Scientist: The target is small ribosomal subunit protein uS17 from Nitrosococcus oceani: MSDQEKISHTVIGRVVSDKMDKTITVLIERKVAHSLYKKYVRRFTKLHAHDENNECRMGDIVAIAGTRPLSKTKAWKLVDILERAR

The starting nanobody, numbered sequentially along its chain, is: QVQLQESGGGLVQAGGSLRLSCTTSGFTDDTYIDSWFRQAPGEEREFVGAITSKLGNTDYADSVKGRFTISRDNAKNTFYLQMNSLKTEDTAVYYCARLHFVGGPRPRRVWGQGTQVTVSS

Co-folded model of the target and the binder:
Amino acid sequence: MSDQEKISHTVIGRVVSDKMDKTITVLIERKVAHSLYKKYVRRFTKLHAHDENNECRMGDIVAIAGTRPLSKTKAWKLVDILERAR
Amino acid sequence: QVQLQESGGGLVQAGGSLRLSCTTSGFTDDTYIDSWFRQAPGEEREFVGAITSKLGNTDYADSVKGRFTISRDNAKNTFYLQMNSLKTEDTAVYYCARLHFVGGPRPRRVWGQGTQVTVSS
């Protein structure tokens, strides 16, 4: 097993599913500029990430990372739990 | 030799605003997560908010969401915490941190020294 994978992207979000073994679904909120209205709109994307030790719980704020430029099917990995749900 | 240094703490009235800065140096990677944590006396260190290096996506603890904003100035190697509508419960030592990667997917967190924020009623 090699630790030579290169981290290419990181995102933060909230765990919205922990039902699958070693897999979490993370909801990512981002703001994108709307050129016509001079304001930001919120966008949401769900990503699946690998949680090797089943550490995450519903509602946790987590950091996840990709290992190379990602396609829509590429795996993400848990890299940190920033905050446990209340 | 990587370093983070907070500044901007102080005494402020409830309802007021304060901006903290965190200056970073010695880092060579461009993929990382910058964050703020805080610790009140007798409590555990708690997450406040974070921002990613490339996309700039943010998230915040529910207790500060809507009142606090993280931003970044890459030209100055500095990220900020803008705190508005401050409450006495926000009194704490605030720490900045960077989670970065060395040689692969293994994260390392580096902490600043902390800056005191005191919110008086």
């Amino acid at each position: 097993m090699s630790d030579q994978e290169k981290i290419s992207h990181t995102v933060i979000g909230r765990v919205v599913s922990d039902k699958m073994d070693k897999t979490i679904t993370v909801l990512i909120e981002r703001k994108v500029a709307h050129s016509l209205y001079k304001k930001y709109v919120r966008r949401f994307t769900k990503l699946h990430a690998h949680d090797e030790n089943n550490e995450c719980r519903m509602g946790d704020i987590v950091a996840i990372a990709g290992t190379r430029p990602l396609s829509k099917t590429k795996a993400w990995k848990l890299v940190d739990i920033l905050e446990r749900a209340r | 030799q990587v370093q983070l240094q907070e500044s901007g703490g102080g005494l402020v009235q409830a309802g007021g605003s304060l901006r903290l800065s965190c200056t970073t140096s010695g880092f060579t990677d461009d993929t990382y997560i910058d964050s703020w944590f805080r610790q009140a006396p007798g409590e555990e260190r708690e997450f406040v908010g974070a921002i990613t290096s490339k996309l700039g996506n943010t998230d915040y603890a529910d207790s500060v969401k809507g009142r606090f904003t993280i931003s970044r100035d890459n030209a100055k190697n500095t990220f900020y915490l803008q705190m508005n509508s401050l409450k006495t419960e926000d009194t704490a030592v605030y720490y900045c941190a960077r989670l970065h990667f060395v040689g692969g997917p293994r994260p390392r967190r580096v902490w600043g020294q902390g800056t005191q924020v005191t919110v008086s009623s």

Every structure and outcome we discuss is computed, not measured.

Would swapping the starting design for the variant with G103->S and P105->S improve our binder?

Colleague: No, it is a large predicted setback. In the binder's CDR3, P105 rests against target E5 and I7, while G103 grazes target Q4. With two serines, no reliable pose emerges. Losing proline's packing or rigidity may matter, but the edits are not separated.

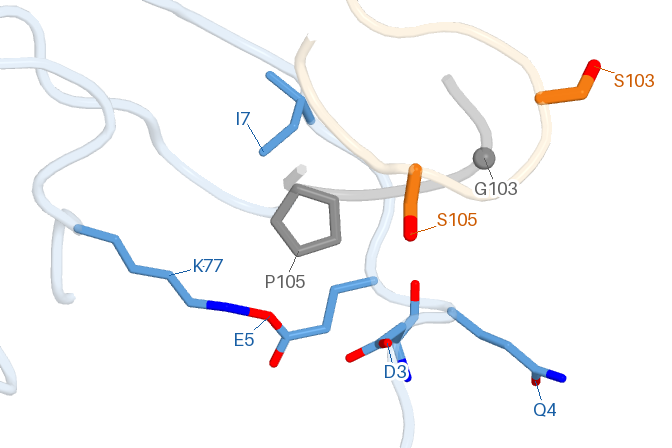
P105->S and G103->S laid onto the earlier pose near target Q4, E5 and I7, with old side chains gray, new ones orange and target residues blue. In every panel, a dashed line is a polar contact in that particular model; some don't hold up in repeat predictions, and the text doesn't count them.

Scientist: Rate L99->K with G103->Y as positive, negative or null for affinity.

Colleague: Strongly negative, by prediction. Binder L99 in CDR3 lies against target D80, so a lysine might seem a natural partner for that acid. Yet with tyrosine also replacing the small G103, the variant cannot be placed with confidence, leaving no new contacts to interpret.

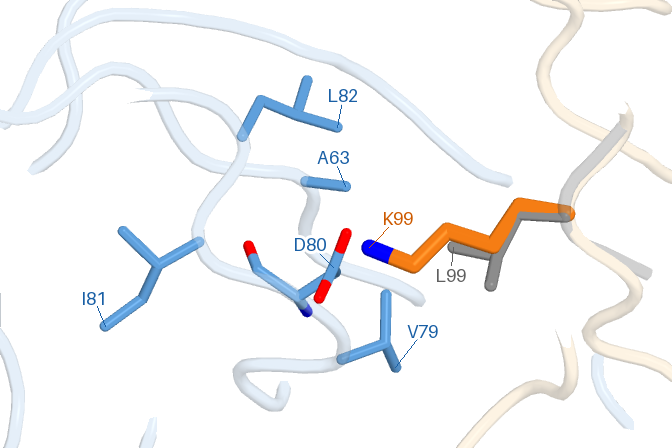
L99->K laid onto the earlier pose near target V79, D80 and L82.

Scientist: Tell me whether Y32->K with G104->D improves affinity.

Colleague: No, predicted affinity drops sharply. Binder Y32 in CDR1 only brushes target T10, and G104 in CDR3 brushes target E5 and I7. The variant has no dependable pose, and those faint contacts do not explain so large a loss.

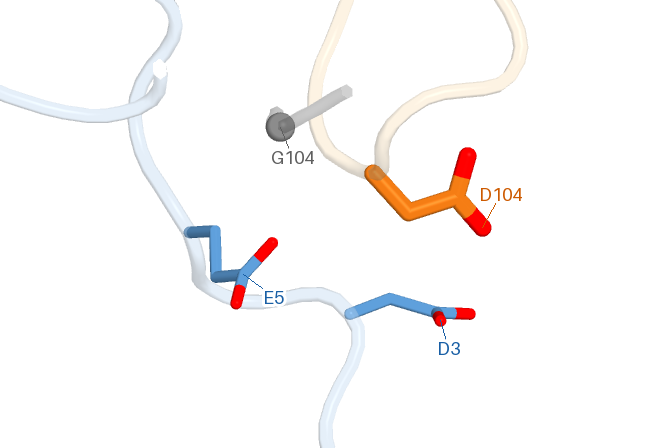
G104->D laid onto the earlier pose beside target D3 and E5.

Scientist: Does I33->V favour binding or disfavour it?

Colleague: It disfavours it in the prediction. Binder I33 in CDR1 sits against target T10, I12 and A63, and the valine variant finds no convincing pose. Valine is one carbon smaller and may cover that patch less well in this design.

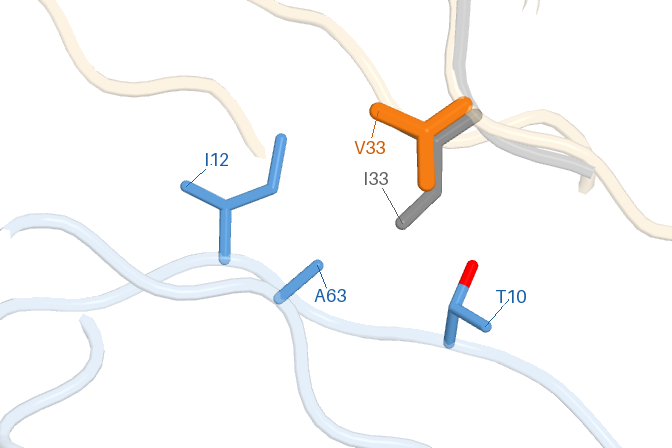
I33->V beside target T10, I12 and A63.

Scientist: Rank D59->Y against the running best, still the starting design. Which binds more strongly?

Colleague: The variant is predicted to, and it becomes the running best. Binder D59 in CDR2 touches target I12 and forms a salt bridge with R14. Tyrosine hydrogen-bonds to R14 instead and spreads across target I12, G13 and I61. Its ring probably helps by covering nonpolar surface while keeping a polar link. Elsewhere, binder T31 gains target S8 and binder L99 gains target V79, though binder F47 leaves target I61 and binder Y60 loses its backbone bond to R14.

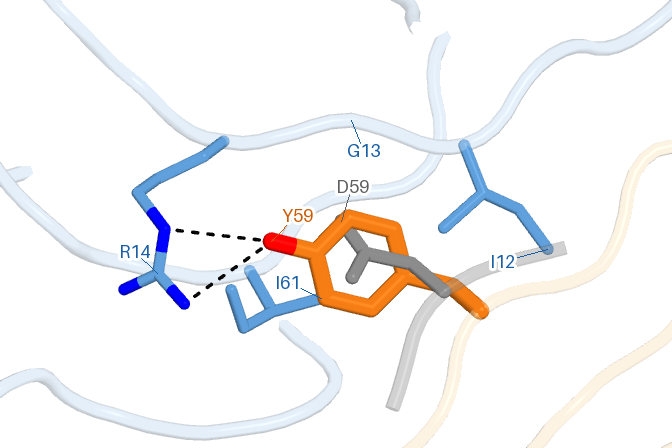
D59->Y among target I12, G13, R14 and I61.

Scientist: Would adding I33->V and R109->K to that running best improve it?

Colleague: Yes, a predicted improvement, and both edits carry forward. Here binder I33 contacts only target T10, whereas valine reaches T10 and I12. In CDR3, lysine preserves arginine's salt bridge with target D80. Since valine alone hurts the starting design, either Y59 changes how it fits or the lysine compensates.

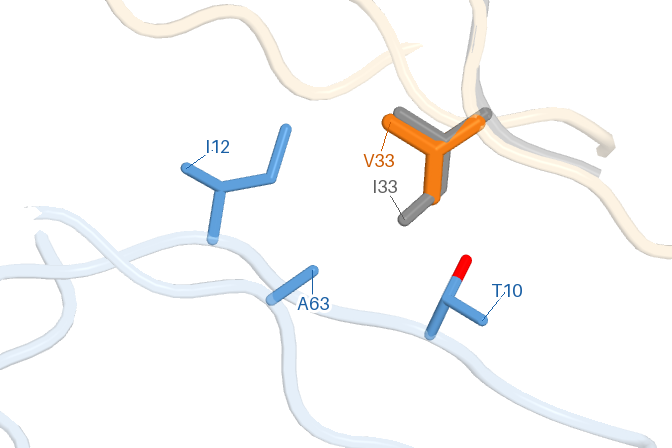
I33->V with target T10, I12 and A63.

Scientist: How do you rate L55->E with P105->Q for affinity?

Colleague: Most likely positive, according to the prediction, so this is the new running best. Binder position 55 in CDR2 has no stable target contact either way. Binder P105 leans on target E5 and bonds through its backbone to K77, while glutamine only skims E5, I7 and K77. However, binder G104 gains a backbone-to-backbone hydrogen bond with target I7, and binder F101 gains target A65, although binder T52 leaves target T10. Removing proline may let CDR3 settle better, but neither edit can take sole credit.

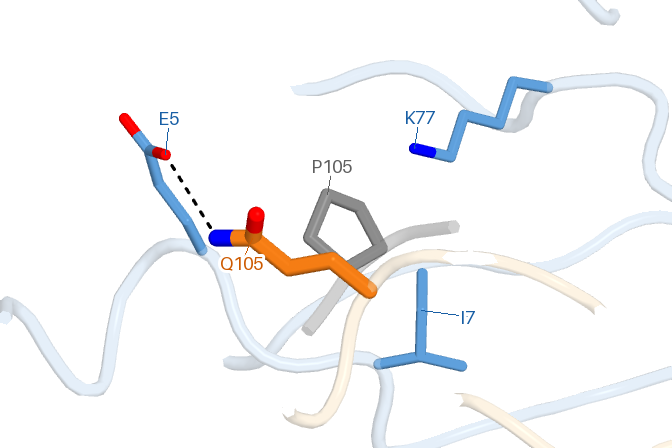
P105->Q near target E5, I7 and K77.

Scientist: Do T52->I and Q105->L improve affinity?

Colleague: No, computed affinity is steady, so neither is kept. Isoleucine in CDR2 extends threonine's contact with target I12 to T10 and V11, while leucine stays as peripheral as glutamine. Binder F37, Y59 and L99 lose target L82, G13 and D80 respectively, which may cancel the gain.

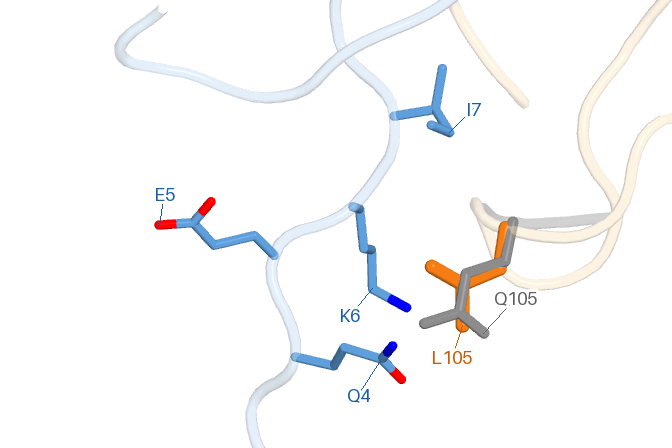
Q105->L near target Q4, E5, K6 and I7.

Scientist: Do Y32->D and G104->T favour binding or disfavour it?

Colleague: They heavily disfavour predicted binding. Neither new residue holds a target contact. The binder loses Y32's light touch on target T10, G104's backbone bond to target I7, and F101's contact with target A65. Branched threonine may distort the loop. Also, both variants that put a charge at binder position 32 fare badly, so that tyrosine may support the binder's own shape.

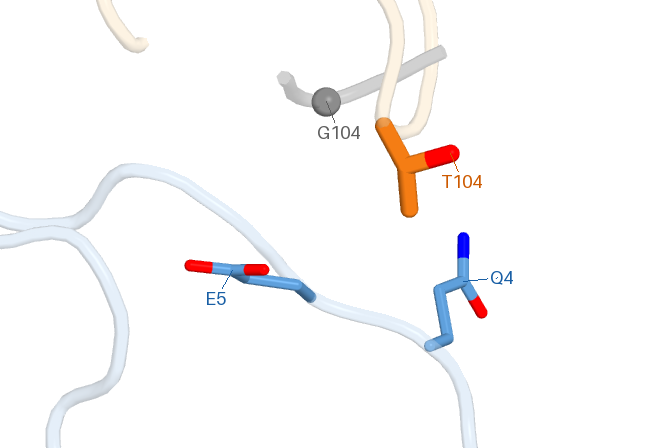
G104->T near target Q4 and E5, with the old binder laid onto the new pose.

Scientist: Which binds more strongly, the variant with Y59->W and P107->E or the running best?

Colleague: The running best, as modelled. Tryptophan still covers target I12, G13 and I61, but lies against R14 without tyrosine's hydrogen bond, and binder D62 loses its salt bridge to that arginine. In CDR3, glutamate gives up proline's contact with target V79, though binder R106 picks V79 up. The lost polar links to R14 may contribute, but either edit could be responsible.

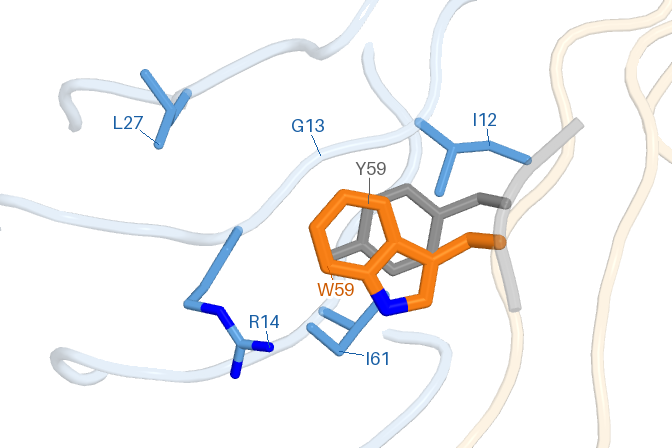
Y59->W among target I12, G13, R14 and I61.

Scientist: Would switching to the variant with Y59->V and G104->D be an improvement?

Colleague: No, the prediction is a lateral change, and the running best stays. Valine keeps target I12 and I61 but loses G13 and the bond to R14. Aspartate retains the backbone bond to target I7 and adds contact with K6, while binder N57 gains a hydrogen bond to the backbone of target I12. Gains and losses may balance.

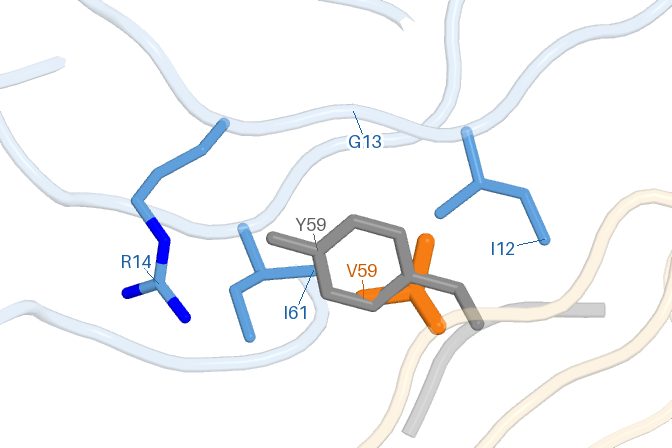
Y59->V beside target I12, G13, R14 and I61.

Scientist: Rate A50->Y with N57->D: positive, negative or null?

Colleague: Very negative for predicted affinity. Both CDR2 positions gain contact: tyrosine presses on target I12, which alanine hardly reaches, and aspartate turns a glancing contact with target R30 into a salt bridge. But binder T52 and Y59 both lose I12, and binder F37 loses target L82. The bulky ring plausibly crowds out its neighbours.

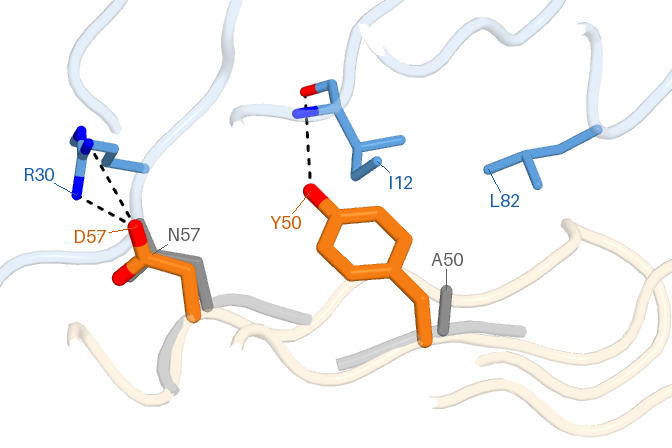
A50->Y and N57->D with target I12, R30 and L82.

Scientist: Tell me whether L99->F with F101->M raises affinity.

Colleague: No, it is predicted to fall steeply. Binder F101 spans target I7, T10, A65 and V79, whereas methionine keeps only V79. Phenylalanine at binder position 99 adds target L82, but the pose shifts, breaking binder D62's salt bridge to target R14 and binder G104's bond to target I7. This suggests that the ring at 101 anchors CDR3, though extra bulk at 99 could also interfere.

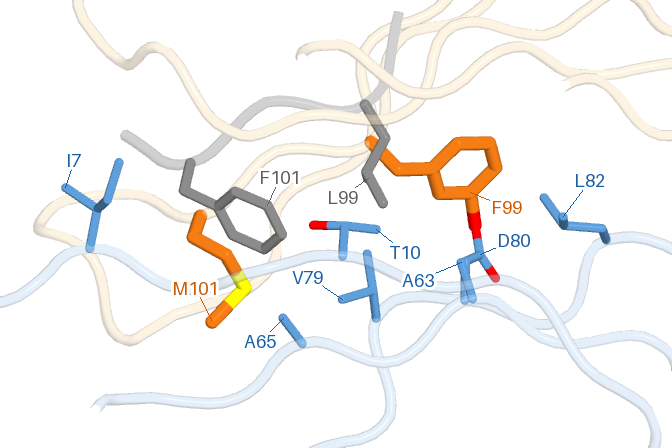
F101->M and L99->F among target I7, T10, A65, V79, D80 and L82.

Scientist: Does I51->V with G104->N favour or disfavour binding?

Colleague: Neither, it seems from the prediction, and the edits are not kept. Binder position 51 in CDR2 scarcely meets target I12 with either residue. Asparagine at 104 keeps the backbone bond to target I7 and adds contact with K6, so glycine is not essential for that bond.

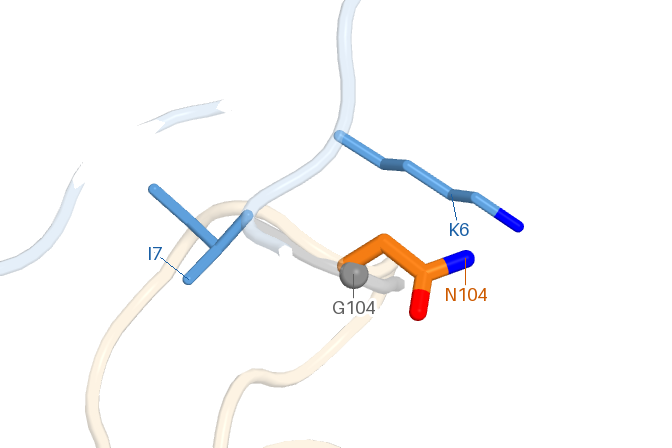
G104->N beside target K6 and I7.

Scientist: Rank L99->H with G104->Y against the running best.

Colleague: The running best is expected to bind far more strongly. Histidine hydrogen-bonds to target D80 and touches L82, but loses leucine's contact with V79. Tyrosine gives up the backbone bond to target I7 and lies against target H50, E52 and K77. The pose moves, with binder F101 leaving target T10 and binder D62 losing its salt bridge to target R14. A large ring at 104 may not fit the original arrangement.

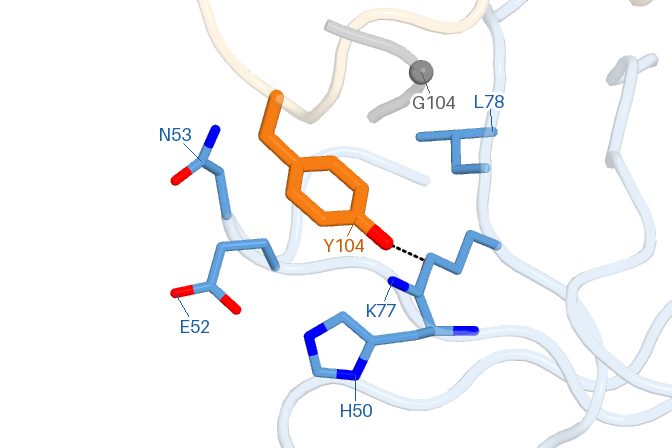
G104->Y near target H50, E52 and K77, with the old binder laid onto the new pose.

Scientist: Would trading the running best for the variant with Y59->P and F101->I help?

Colleague: No, it is a major predicted setback. Of tyrosine's target partners, proline keeps only I12. Isoleucine holds target I7, T10 and V79 but misses A65. The binder also loses hydrogen bonds from K54 and G104 to the target backbone at S8 and I7. Both edits remove an aromatic ring and proline constrains the backbone too, so the cause is unresolved.

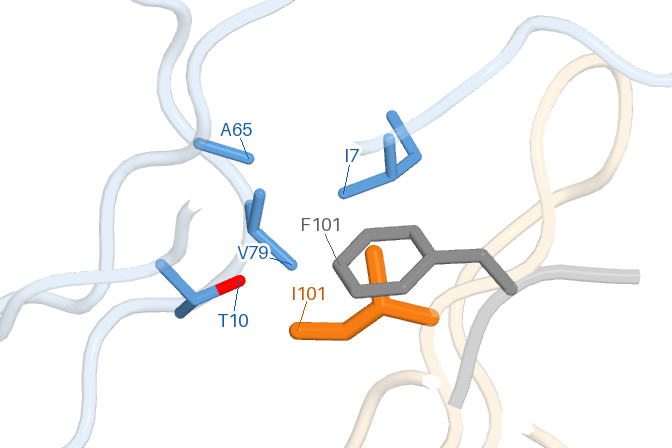
F101->I among target I7, T10, A65 and V79.

Scientist: Is A50->L alone positive, negative or null for affinity?

Colleague: Strongly negative, the prediction says. Leucine reaches target I12 and L82, where alanine just grazes I12. In exchange, binder F37, T52 and Y59 lose target L82, I12 and G13 respectively. This isolated edit echoes the tyrosine variant, supporting the inference that bulk at position 50 displaces useful packing.

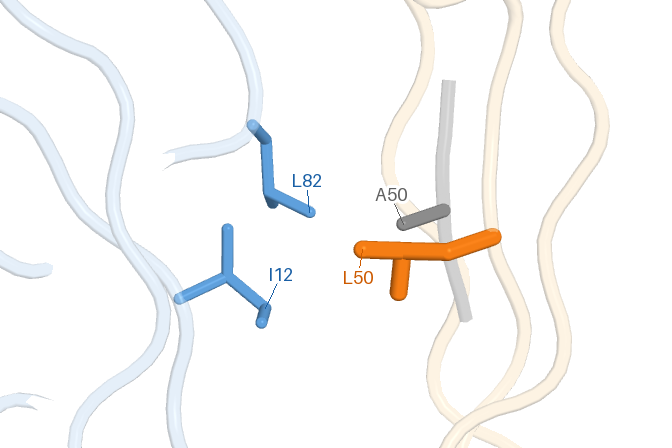
A50->L beside target I12 and L82.

Scientist: Does E55->D with N57->D improve affinity?

Colleague: No, modelled affinity holds level, and the running best stays. Binder position 55 still has no lasting target contact, and aspartate at 57 loses asparagine's faint touch on target R30 without forming a salt bridge. Its tolerance here points further toward A50->Y as the harmful edit in their earlier pairing.

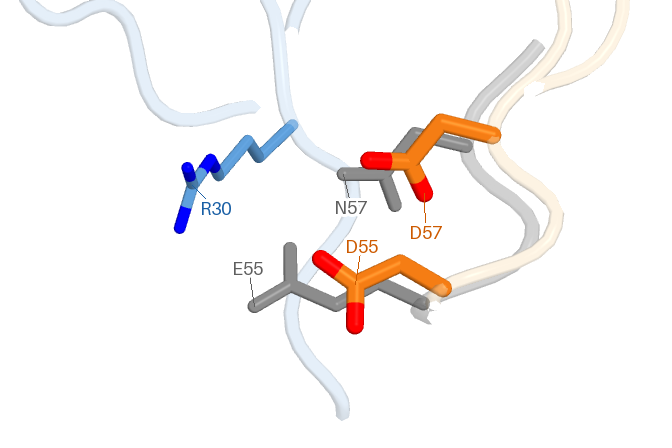
E55->D and N57->D with target R30.

Scientist: Which design is best overall?

Colleague: The one carrying I33->V, L55->E, D59->Y, P105->Q and R109->K. It is predicted to bind far better than the start, with moderate confidence in its interface.

Its sequence is: QVQLQESGGGLVQAGGSLRLSCTTSGFTDDTYVDSWFRQAPGEEREFVGAITSKEGNTYYADSVKGRFTISRDNAKNTFYLQMNSLKTEDTAVYYCARLHFVGGQRPRKVWGQGTQVTVSS

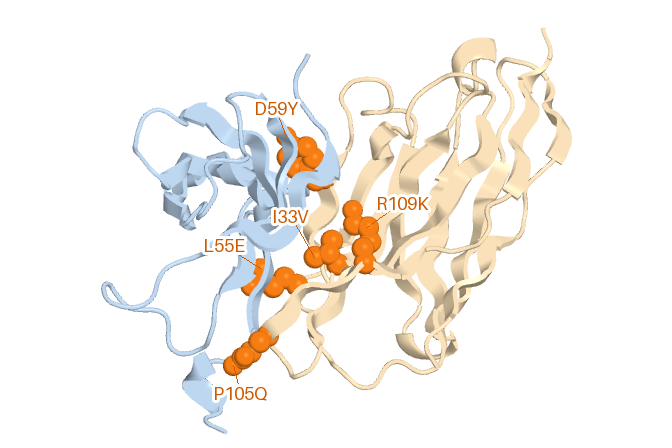
The whole final complex, with the target pale blue, the binder pale orange and side chains that differ from the start as orange spheres.

Scientist: What does this target want from a binder?

Colleague: The predictions favour nonpolar cover over the target's strands, with polar partners for R14 and D80. Binder V33, T52 and Y59 gather around target I12, and framework F37 and F47 cover target L82. Tyrosine at 59, combining packing with a hydrogen bond to R14, is the only edit shown to help alone, although valine is tolerated alongside G104->D. In CDR3, the predictions favour aromatic F101 over target I7, T10, A65 and V79, with binder L99 and P107 also against V79, though that evidence comes from paired edits.

They also favour an acid at binder 62 facing target R14, a positive side chain at binder 109 facing target D80, and hydrogen bonds from binder K54 and position 104 to the target backbone at S8 and I7. In the final design's setting, glycine, aspartate and asparagine at 104 all keep that bond.

The predictions argue against bulk at binder position 50 and, less directly, against charge at 32, threonine or tyrosine at 104, and replacing L99 or F101. Here, a new contact tends not to pay when it displaces existing ones.